The target was an ester cyclase from Acetobacteraceae.

Target sequence: MSPAEEANAAAIRAFYAELWEQGDLSRLPALMHEEVAFQGTFGQVMRGHDAFAAYVRSVRLAFSEYRCDVRDLLAQDDRVAARVGFSGRHEAGPFLDFPPTGRNLTWEGVGFFRLEAGRIRHLWVMGDMLGLLGQLKG

Starting nanobody sequence: QWQLVESGGGLVQAGGSLRLSCTASGFPVRLHVMGWYRQTAGNEREWVAFIDIFGRPVYADSVKGRFTISRDNAKNTVYLQMNSLKPEDTAVYYCATDNEEDVGGFSWGQGTPVTVSS

The two are predicted to dock like this:
């Protein structure tokens, strides 16, 4: 990998560790472009720091003991693809149209990122919806 | 700095309807998970309905088909339309938000009492 590709890979690892696992939204401006566009599993395109912070907050609201772990990562040019494992106990807020279930959930997802000057400009993610729905239903 | 103000509670006969309102100040409801909880004397608060940042609602089984949560982002207000009310719906109803200032999930308003007479 080039030095730029290595820096992009490090930025995506920091994105998952700091914003998602640690919930440190103060790191958002250093990791994401002000006009970042992102698309979640349900296909809605959202833009900007406020929308992304709201999204992270909504997912983390649902879980105690939230964890995520980058399991595979490929960086090329201005793009990064990551496969990520997640876990947590669904205790509080809504998740995937379910009210709190009390269940321990584990799932995987993939993210496709484009970076500009070391910050995320575009993000597309897809999660293992079938596996998650099976766990939420019981 | 922020506030949630509930209104619309009162006394209603079984089978009747009420519409609860929750007006937020200090933050935009469009960027937060919003919801309604209720509490009877001597019991823990129970969730009733949520509306997520995409506007998608989720309901407790006890209220599905009777209650509807909605959001008006322009008025910064969340509603709970309660139809076909039953005496077991009697409770103090609390508006809730996923405000970042509080640890442990939701922050609450002061509540609005609802009494459903038989």
């Amino acid at each position: 990998m080039s030095p730029a590709e290595e820096a992009n890979a490090a930025a995506i690892r920091a994105f998952y560790a700091e914003l998602w696992e640690q919930g440190d939204l103060s790191r958002l401006p250093a990791l994401m472009h002000e006009e970042v566009a992102f698309q979640g599993t349900f296909g809605q395109v959202m833009r900007g720091h406020d929308a992304f912070a709201a999204y992270v907050r909504s997912v983390r609201l649902a879980f105690s003991e939230y964890r995520c772990d980058v399991r595979d990562l490929l960086a090329q040019d201005d793009r990064v693809a990551a496969r990520v494992g997640f876990s947590g106990r669904h205790e509080a807020g809504p998740f995937l149209d379910f009210p709190p279930t009390g269940r321990n959930l584990t799932w995987e997802g993939v993210g496709f990122f484009r970076l500009e000057a070391g910050r995320i400009r575009h993000l597309w993610v897809m999660g293992d919806m079938l596996g998650l729905l099976g766990q939420l239903k019981g | 700095q922020w506030q949630l103000v509930e209104s619309g509670g009162g006394l209603v006969q079984a089978g009747g309807s009420l519409r609860l309102s929750c007006t937020a100040s200090g933050f935009p409801v469009r960027l937060h998970v919003m919801g309604w909880y209720r509490q009877t004397a001597g019991n823990e608060r129970e969730w009733v309905a949520f509306i997520d940042i995409f506007g998608r609602p989720v309901y407790a089984d006890s209220v599905k088909g009777r209650f509807t949560i909605s959001r008006d982002n322009a008025k910064n207000t969340v509603y709970l339309q309660m139809n076909s009310l039953k005496p077991e719906d009697t409770a103090v109803y609390y508006c809730a938000t996923d405000n970042e200032e509080d640890v442990g999930g939701f922050s609450w308003g002061q509540g609005t009492p609802v009494t459903v007479s038989s």

All structures and effects described here were predicted by computation and remain unverified by measurement.

The first variant changed binder phenylalanine 54 to proline (numbering is sequential along each chain). This CDR2 residue lay against target Gln44, Met46 and Tyr55. With the substitution, affinity was expected to fall sharply relative to the template, the best design so far, which here was the starting sequence. The variant could not be placed reliably on the target. Proline removed the aromatic surface and restricted the backbone, and either change could have been responsible.

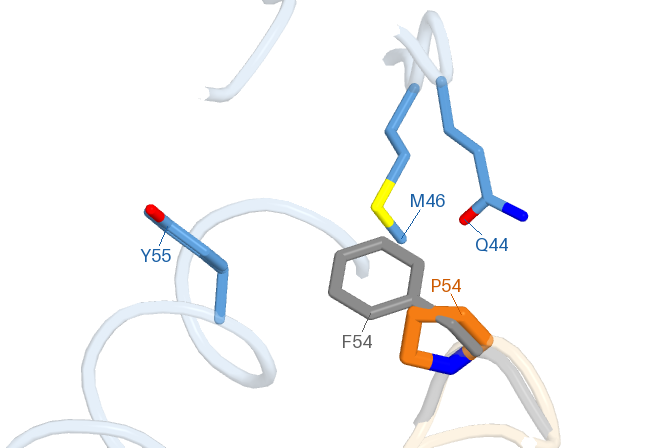
Phenylalanine 54 to proline, laid onto the template's pose, with the old side chain in gray, the new one in orange and target Gln44, Met46 and Tyr55 in blue. In every panel, a dashed line is a polar contact in that particular model; the discussion ignores those that don't recur across predictions.

The neighboring CDR2 residue, which touched target Ala54, Tyr55 and Ser58, was changed from isoleucine 53 to tyrosine. This variant was predicted to underperform the template by a wide margin. No dependable binding geometry emerged, although a large ring may have been harder to accommodate against the target helix than isoleucine.

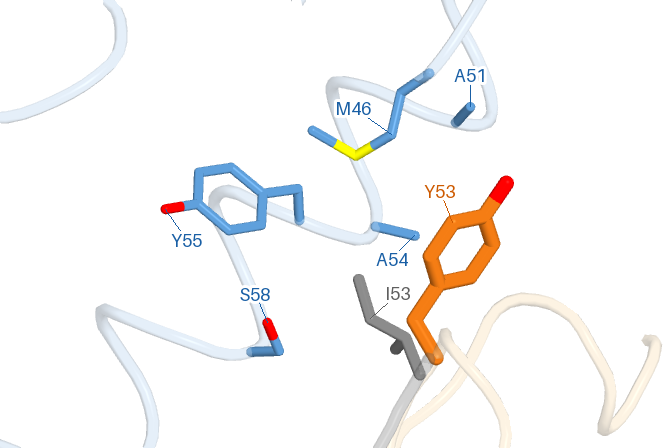
Isoleucine 53 to tyrosine, with target Met46, Ala51, Ala54, Tyr55 and Ser58.

In CDR1, proline 28 to aspartate altered a residue that had no persistent contact with the target. Compared with the template, it produced looser predicted binding. The bound position became uncertain, so contacts offered no explanation. Proline may have helped indirectly by shaping the loop.

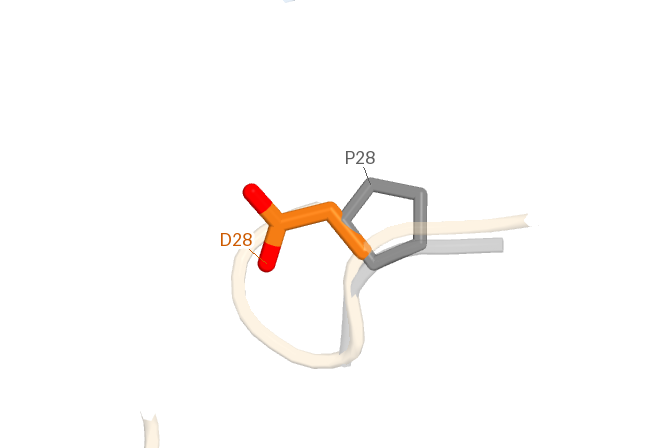
Proline 28 to aspartate, with no target residue near enough to be drawn.

Isoleucine 53 to valine shortened the binder side chain resting on target Ala54, Tyr55 and Ser58. The prediction was a large reduction in binding, and the complex was poorly defined. Since both a smaller and a larger residue had fared badly, this site probably suited the particular size and shape of isoleucine.

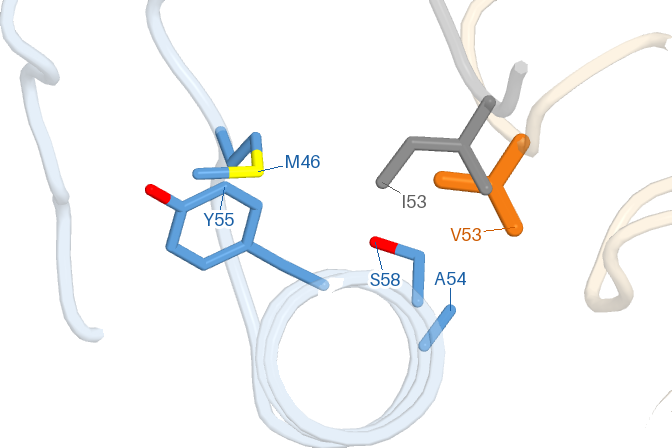
Isoleucine 53 to valine, beside target Met46, Ala54, Tyr55 and Ser58.

Leucine 31 to histidine replaced a CDR1 residue that lay against target Asp50 and Ala54 and made a backbone hydrogen bond to target Arg57. With histidine, the binder was predicted to hold the target far less firmly. Its new contacts could not be assigned with confidence, but a flat, polar ring was plausibly a poor replacement for an aliphatic surface.

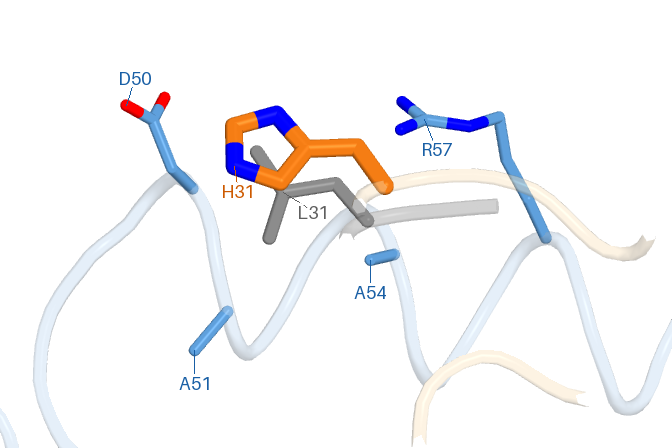
Leucine 31 to histidine, with target Asp50, Ala51, Ala54 and Arg57.

Leucine 31 to valine placed a smaller aliphatic residue at the same site, beside target Asp50 and Ala54. In this case, affinity was expected to decrease greatly, and again no reliable arrangement was found. Hydrophobic character alone therefore seemed insufficient. Valine is shorter than leucine and branches closer to the backbone, so it may have failed to reach the helix.

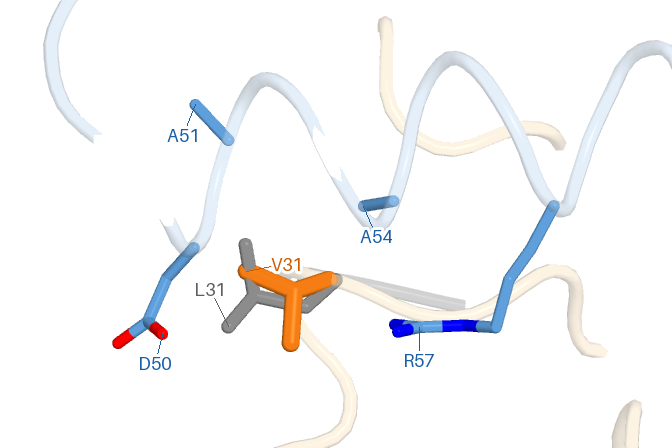
Leucine 31 to valine, near target Asp50, Ala51, Ala54 and Arg57.

In CDR3, phenylalanine 106 to tryptophan enlarged a ring that rested on target Leu61. The variant far outperformed the template in the prediction and took its place. Trp106 kept the Leu61 contact and added a hydrogen bond to the backbone of target Ala92. The indole ring has an NH donor that phenylalanine lacks, and this pairing of nonpolar contact with a polar anchor probably accounted for the gain.

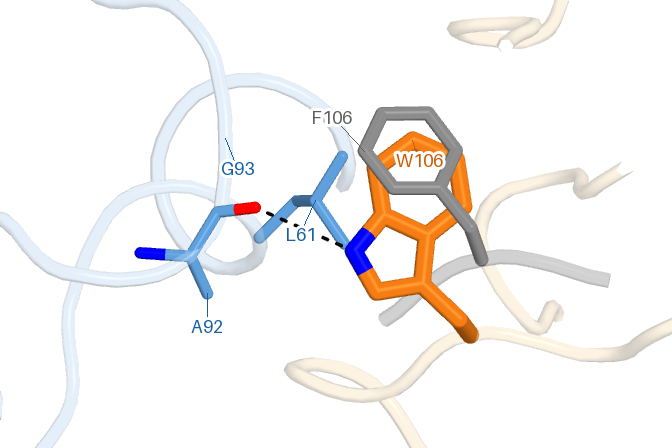
Phenylalanine 106 to tryptophan, with target Leu61, Ala92 and Gly93.

Valine 33 to isoleucine added one carbon to a CDR1 residue seated among target Ser58, Leu61 and Pro94. Relative to the template, it gave much looser computed binding. Ile33 touched the same three residues, so no lost partner explained the result. The space between the target's helix and loop may have been too small for the extra carbon.

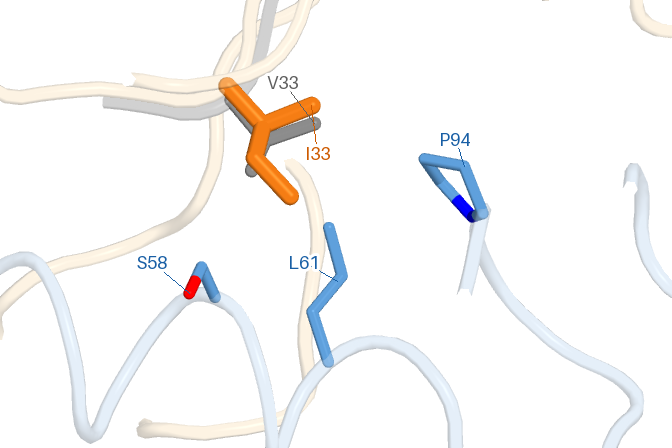
Valine 33 to isoleucine, among target Ser58, Leu61 and Pro94.

Tryptophan 106 to leucine replaced the ring that contacted target Leu61 and bonded to the backbone of target Ala92. The prediction was greatly reduced binding. Leu106 still reached Leu61 but lost the hydrogen bond, and a new salt bridge between binder Arg56 and target Asp97 did not compensate. Neither leucine nor phenylalanine has a side-chain donor, which supported a role for that bond, although tryptophan's broader surface may also have mattered.

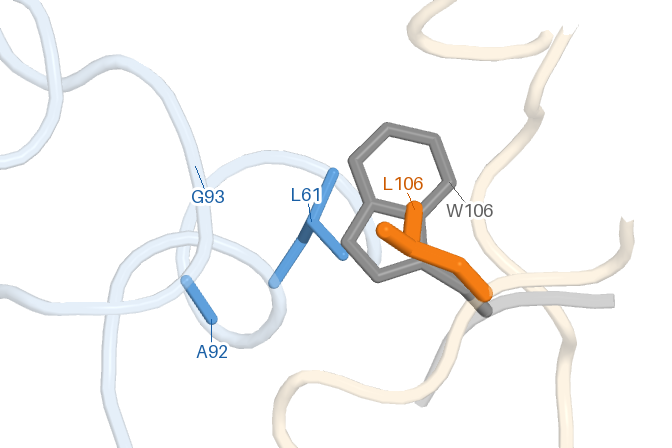
Tryptophan 106 to leucine, beside target Leu61, Ala92 and Gly93.

Asparagine 99 to aspartate put a negative charge on a CDR3 residue that only grazed target Arg57. With it, the binder was predicted to hold the target more firmly, and this variant became the template. Asp99 remained at the edge of Arg57, while elsewhere binder Arg56 gained packing and a salt bridge with target Asp97. Attraction to the positive Arg57, which needs no close contact, may have contributed, as may the Arg56 pairing.

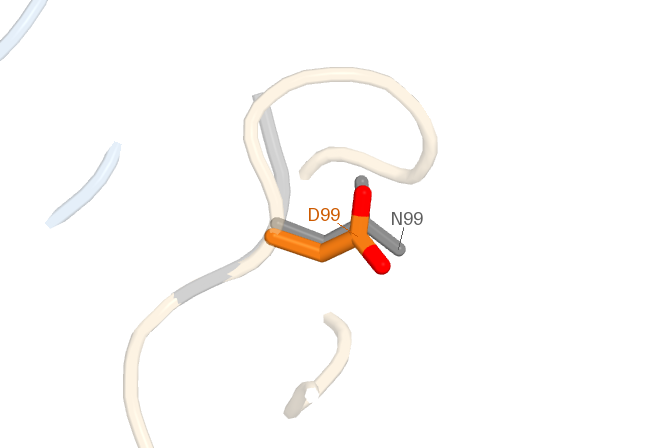
Asparagine 99 to aspartate, with no target residue within drawing range.

Valine 103 to glutamine altered a CDR3 residue in contact with target Gly23, Leu25, Arg57 and Arg60. Following this substitution, affinity was expected to decrease. Gln103 made no lasting contact, and binder Asp98 lost its packing against target Arg57, although binder Phe54 gained contact with target Tyr55. The patch probably preferred a compact nonpolar residue, since even arginines offer hydrocarbon stems for packing.

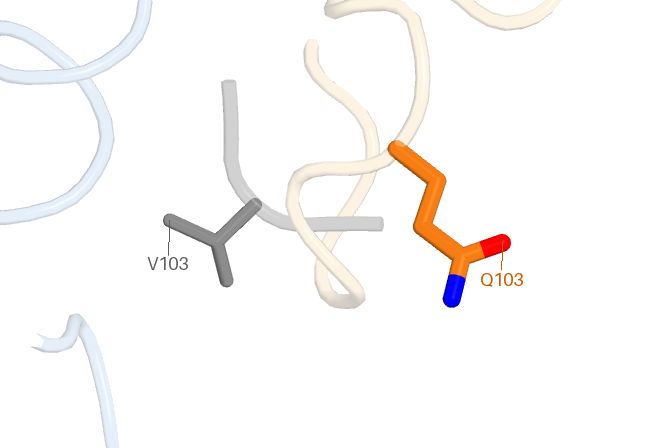
Valine 103 to glutamine, with the template laid onto the variant's pose and no target residue close enough to be drawn.

Histidine 32 to aspartate changed a CDR1 residue that lightly touched target Arg57. Its predicted standing was far below that of the template. No trustworthy placement was obtained, leaving the cause open. A nearby arginine was evidently not enough to favor an acid, perhaps because histidine supported the loop between binder Leu31 and Val33.

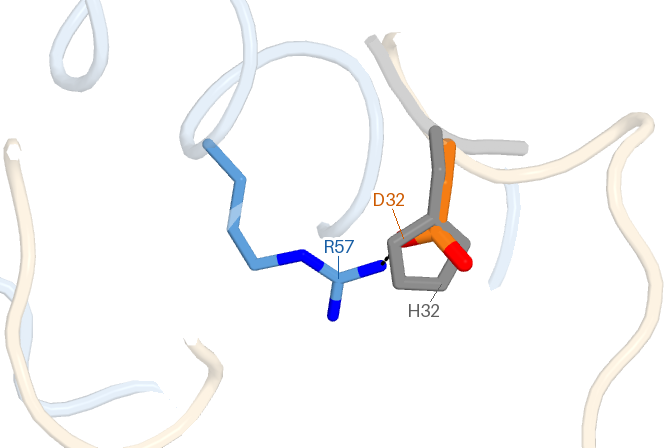
Histidine 32 to aspartate, near target Arg57.

Valine 33 to leucine lengthened the side chain that met target Ser58, Leu61 and Pro94. Set against the template, it produced much looser predicted binding. Leu33 kept Leu61 and Pro94 but lost Ser58. Binder Ile53 also lost target Ser58, and binder Asp98 lost target Leu61, while binder Tyr37 gained a hydrogen bond to the backbone of target Ala92. Together with the isoleucine variant, this suggested that extra bulk at position 33 disturbed a close fit.

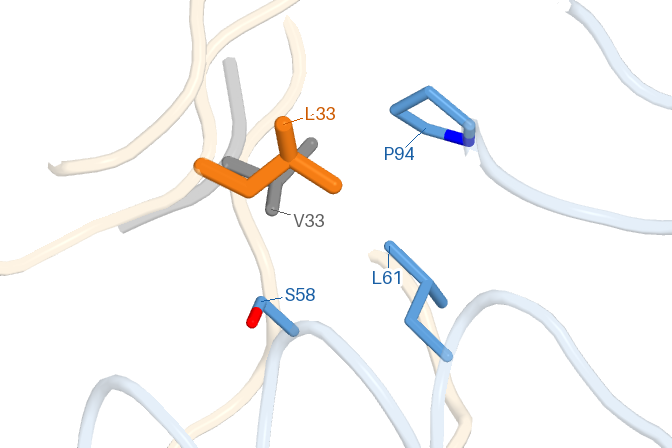
Valine 33 to leucine, with target Ser58, Leu61 and Pro94.

Glycine 105 to isoleucine added a side chain where CDR3 just brushed target Leu61. The computed effect was a large loss of binding. Ile105 itself scarcely touched Leu61. Binder Gly104 gained a backbone-to-backbone hydrogen bond with target Phe63 and binder His32 settled against target Arg57, but binder Val103 lost target Leu25. A residue branched close to the backbone may have forced the loop into a less favorable shape.

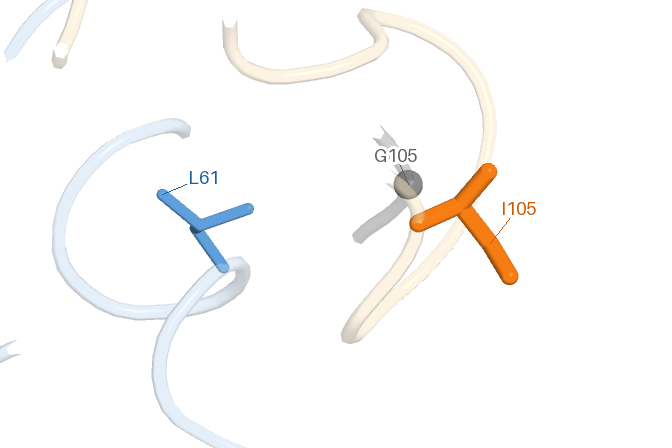
Glycine 105 to isoleucine, beside target Leu61.

Aspartate 102 to lysine reversed the charge of a CDR3 residue with no regular target partner. With lysine, the modelled binder held the target less firmly. Lys102 also lacked a partner, but neighboring Val103 lost target Leu25 and Arg60, while binder His32 gained contact with target Arg57. A positive charge on a loop facing two target arginines may have displaced it.

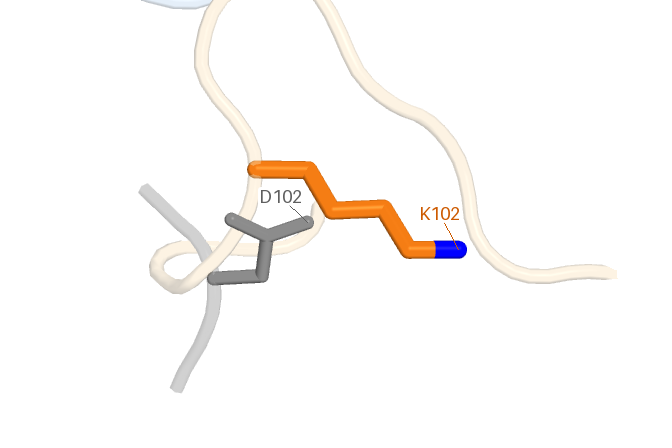
Aspartate 102 to lysine, with no target residue near enough to appear.

Glycine 105 to lysine introduced a long, charged side chain at the position that skimmed target Leu61. With this substitution, affinity was expected to increase, and the variant became the template. Lys105 made only the same marginal contact, so the contacts did not explain the gain. The result argued against a strict need for glycine. Flexible, unbranched lysine may have suited the loop and the surrounding water better than isoleucine had.

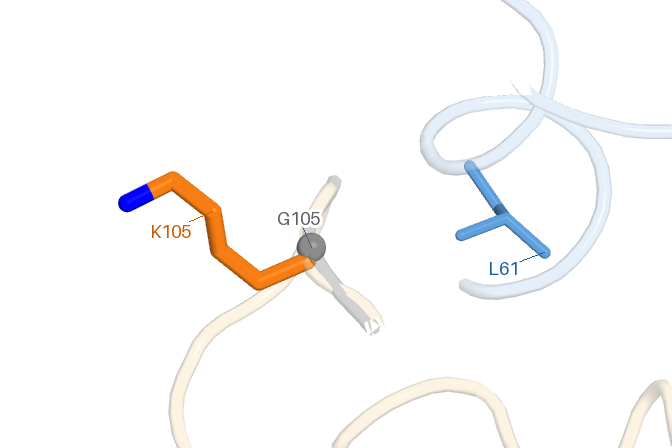
Glycine 105 to lysine, near target Leu61.

Isoleucine 53 to tyrosine was tried again, now alongside Asp99, Lys105 and Trp106, at the site touching target Ala54, Tyr55 and Ser58. The variant was predicted to underperform the template. Tyr53 retained all three contacts and added target Met46. The penalty was smaller than before, perhaps because the remaining interface was better anchored, but the extra contact apparently did not make up for a poorer fit.

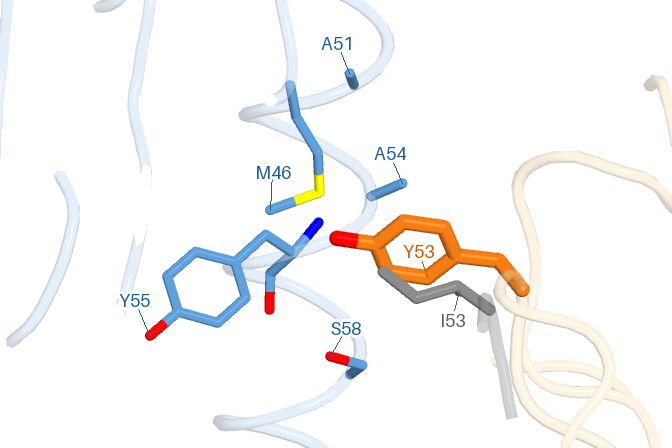
Isoleucine 53 to tyrosine in the later template, with target Met46, Ala51, Ala54, Tyr55 and Ser58.

Histidine 32 to alanine removed the CDR1 ring that grazed target Arg57. The prediction was reduced binding. Ala32 had no consistent contact with the target. Because both alanine and aspartate fell short of their templates, histidine probably contributed something of its own, through loop support or intermittent contact with Arg57.

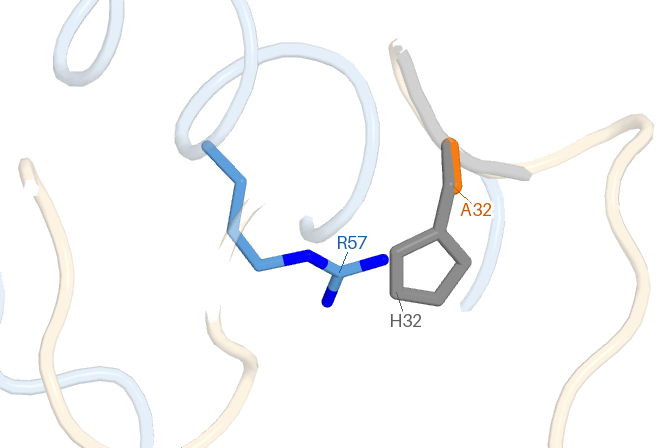
Histidine 32 to alanine, beside target Arg57.

The best design overall carried three CDR3 substitutions: asparagine 99 to aspartate, glycine 105 to lysine and phenylalanine 106 to tryptophan. It was predicted to bind far better than the starting nanobody, with a confidently modelled interface.

Final nanobody sequence: QWQLVESGGGLVQAGGSLRLSCTASGFPVRLHVMGWYRQTAGNEREWVAFIDIFGRPVYADSVKGRFTISRDNAKNTVYLQMNSLKPEDTAVYYCATDDEEDVGKWSWGQGTPVTVSS

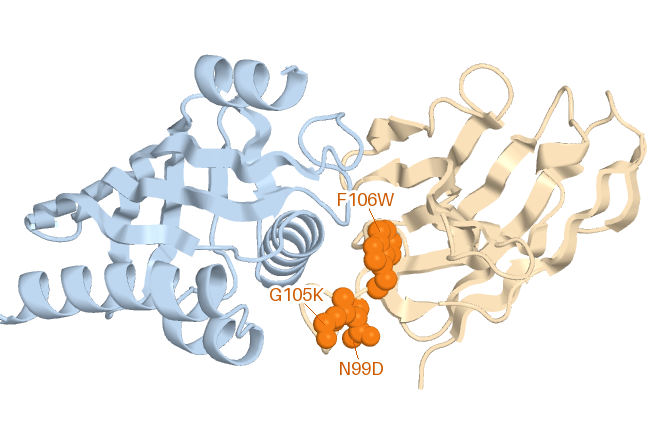
The whole final complex, with the target in pale blue, the binder in pale orange and the side chains that differ from the start as orange spheres.

For this target, the predictions favored closely fitted aliphatic residues along the helical surface from Asp50 to Leu61: leucine at binder position 31, valine at 33 and isoleucine at 53. They also favored phenylalanine over proline at binder position 54, against target Gln44, Met46 and Tyr55. The target loop from Pro94 to Pro100 was covered by binder Trp47, Phe50 and Val58, with binder Arg56 pairing with target Asp97, and binder Asp98 lay against target Arg57 and Leu61. These five binder positions were never varied.

In CDR3, the predictions favored tryptophan at 106, which both packed against target Leu61 and bonded to the backbone of target Ala92, and a compact nonpolar residue at 103. Aspartates at 99 and 102, lysine at 105 and, in CDR1, Pro28 and His32 were preferred despite having little or no direct contact. The changes to avoid, by the same predictions, were extra bulk at 33, altered size or shape at 31 and 53, proline at 54, lysine at 102, glutamine at 103, isoleucine at 105 and loss of the indole at 106.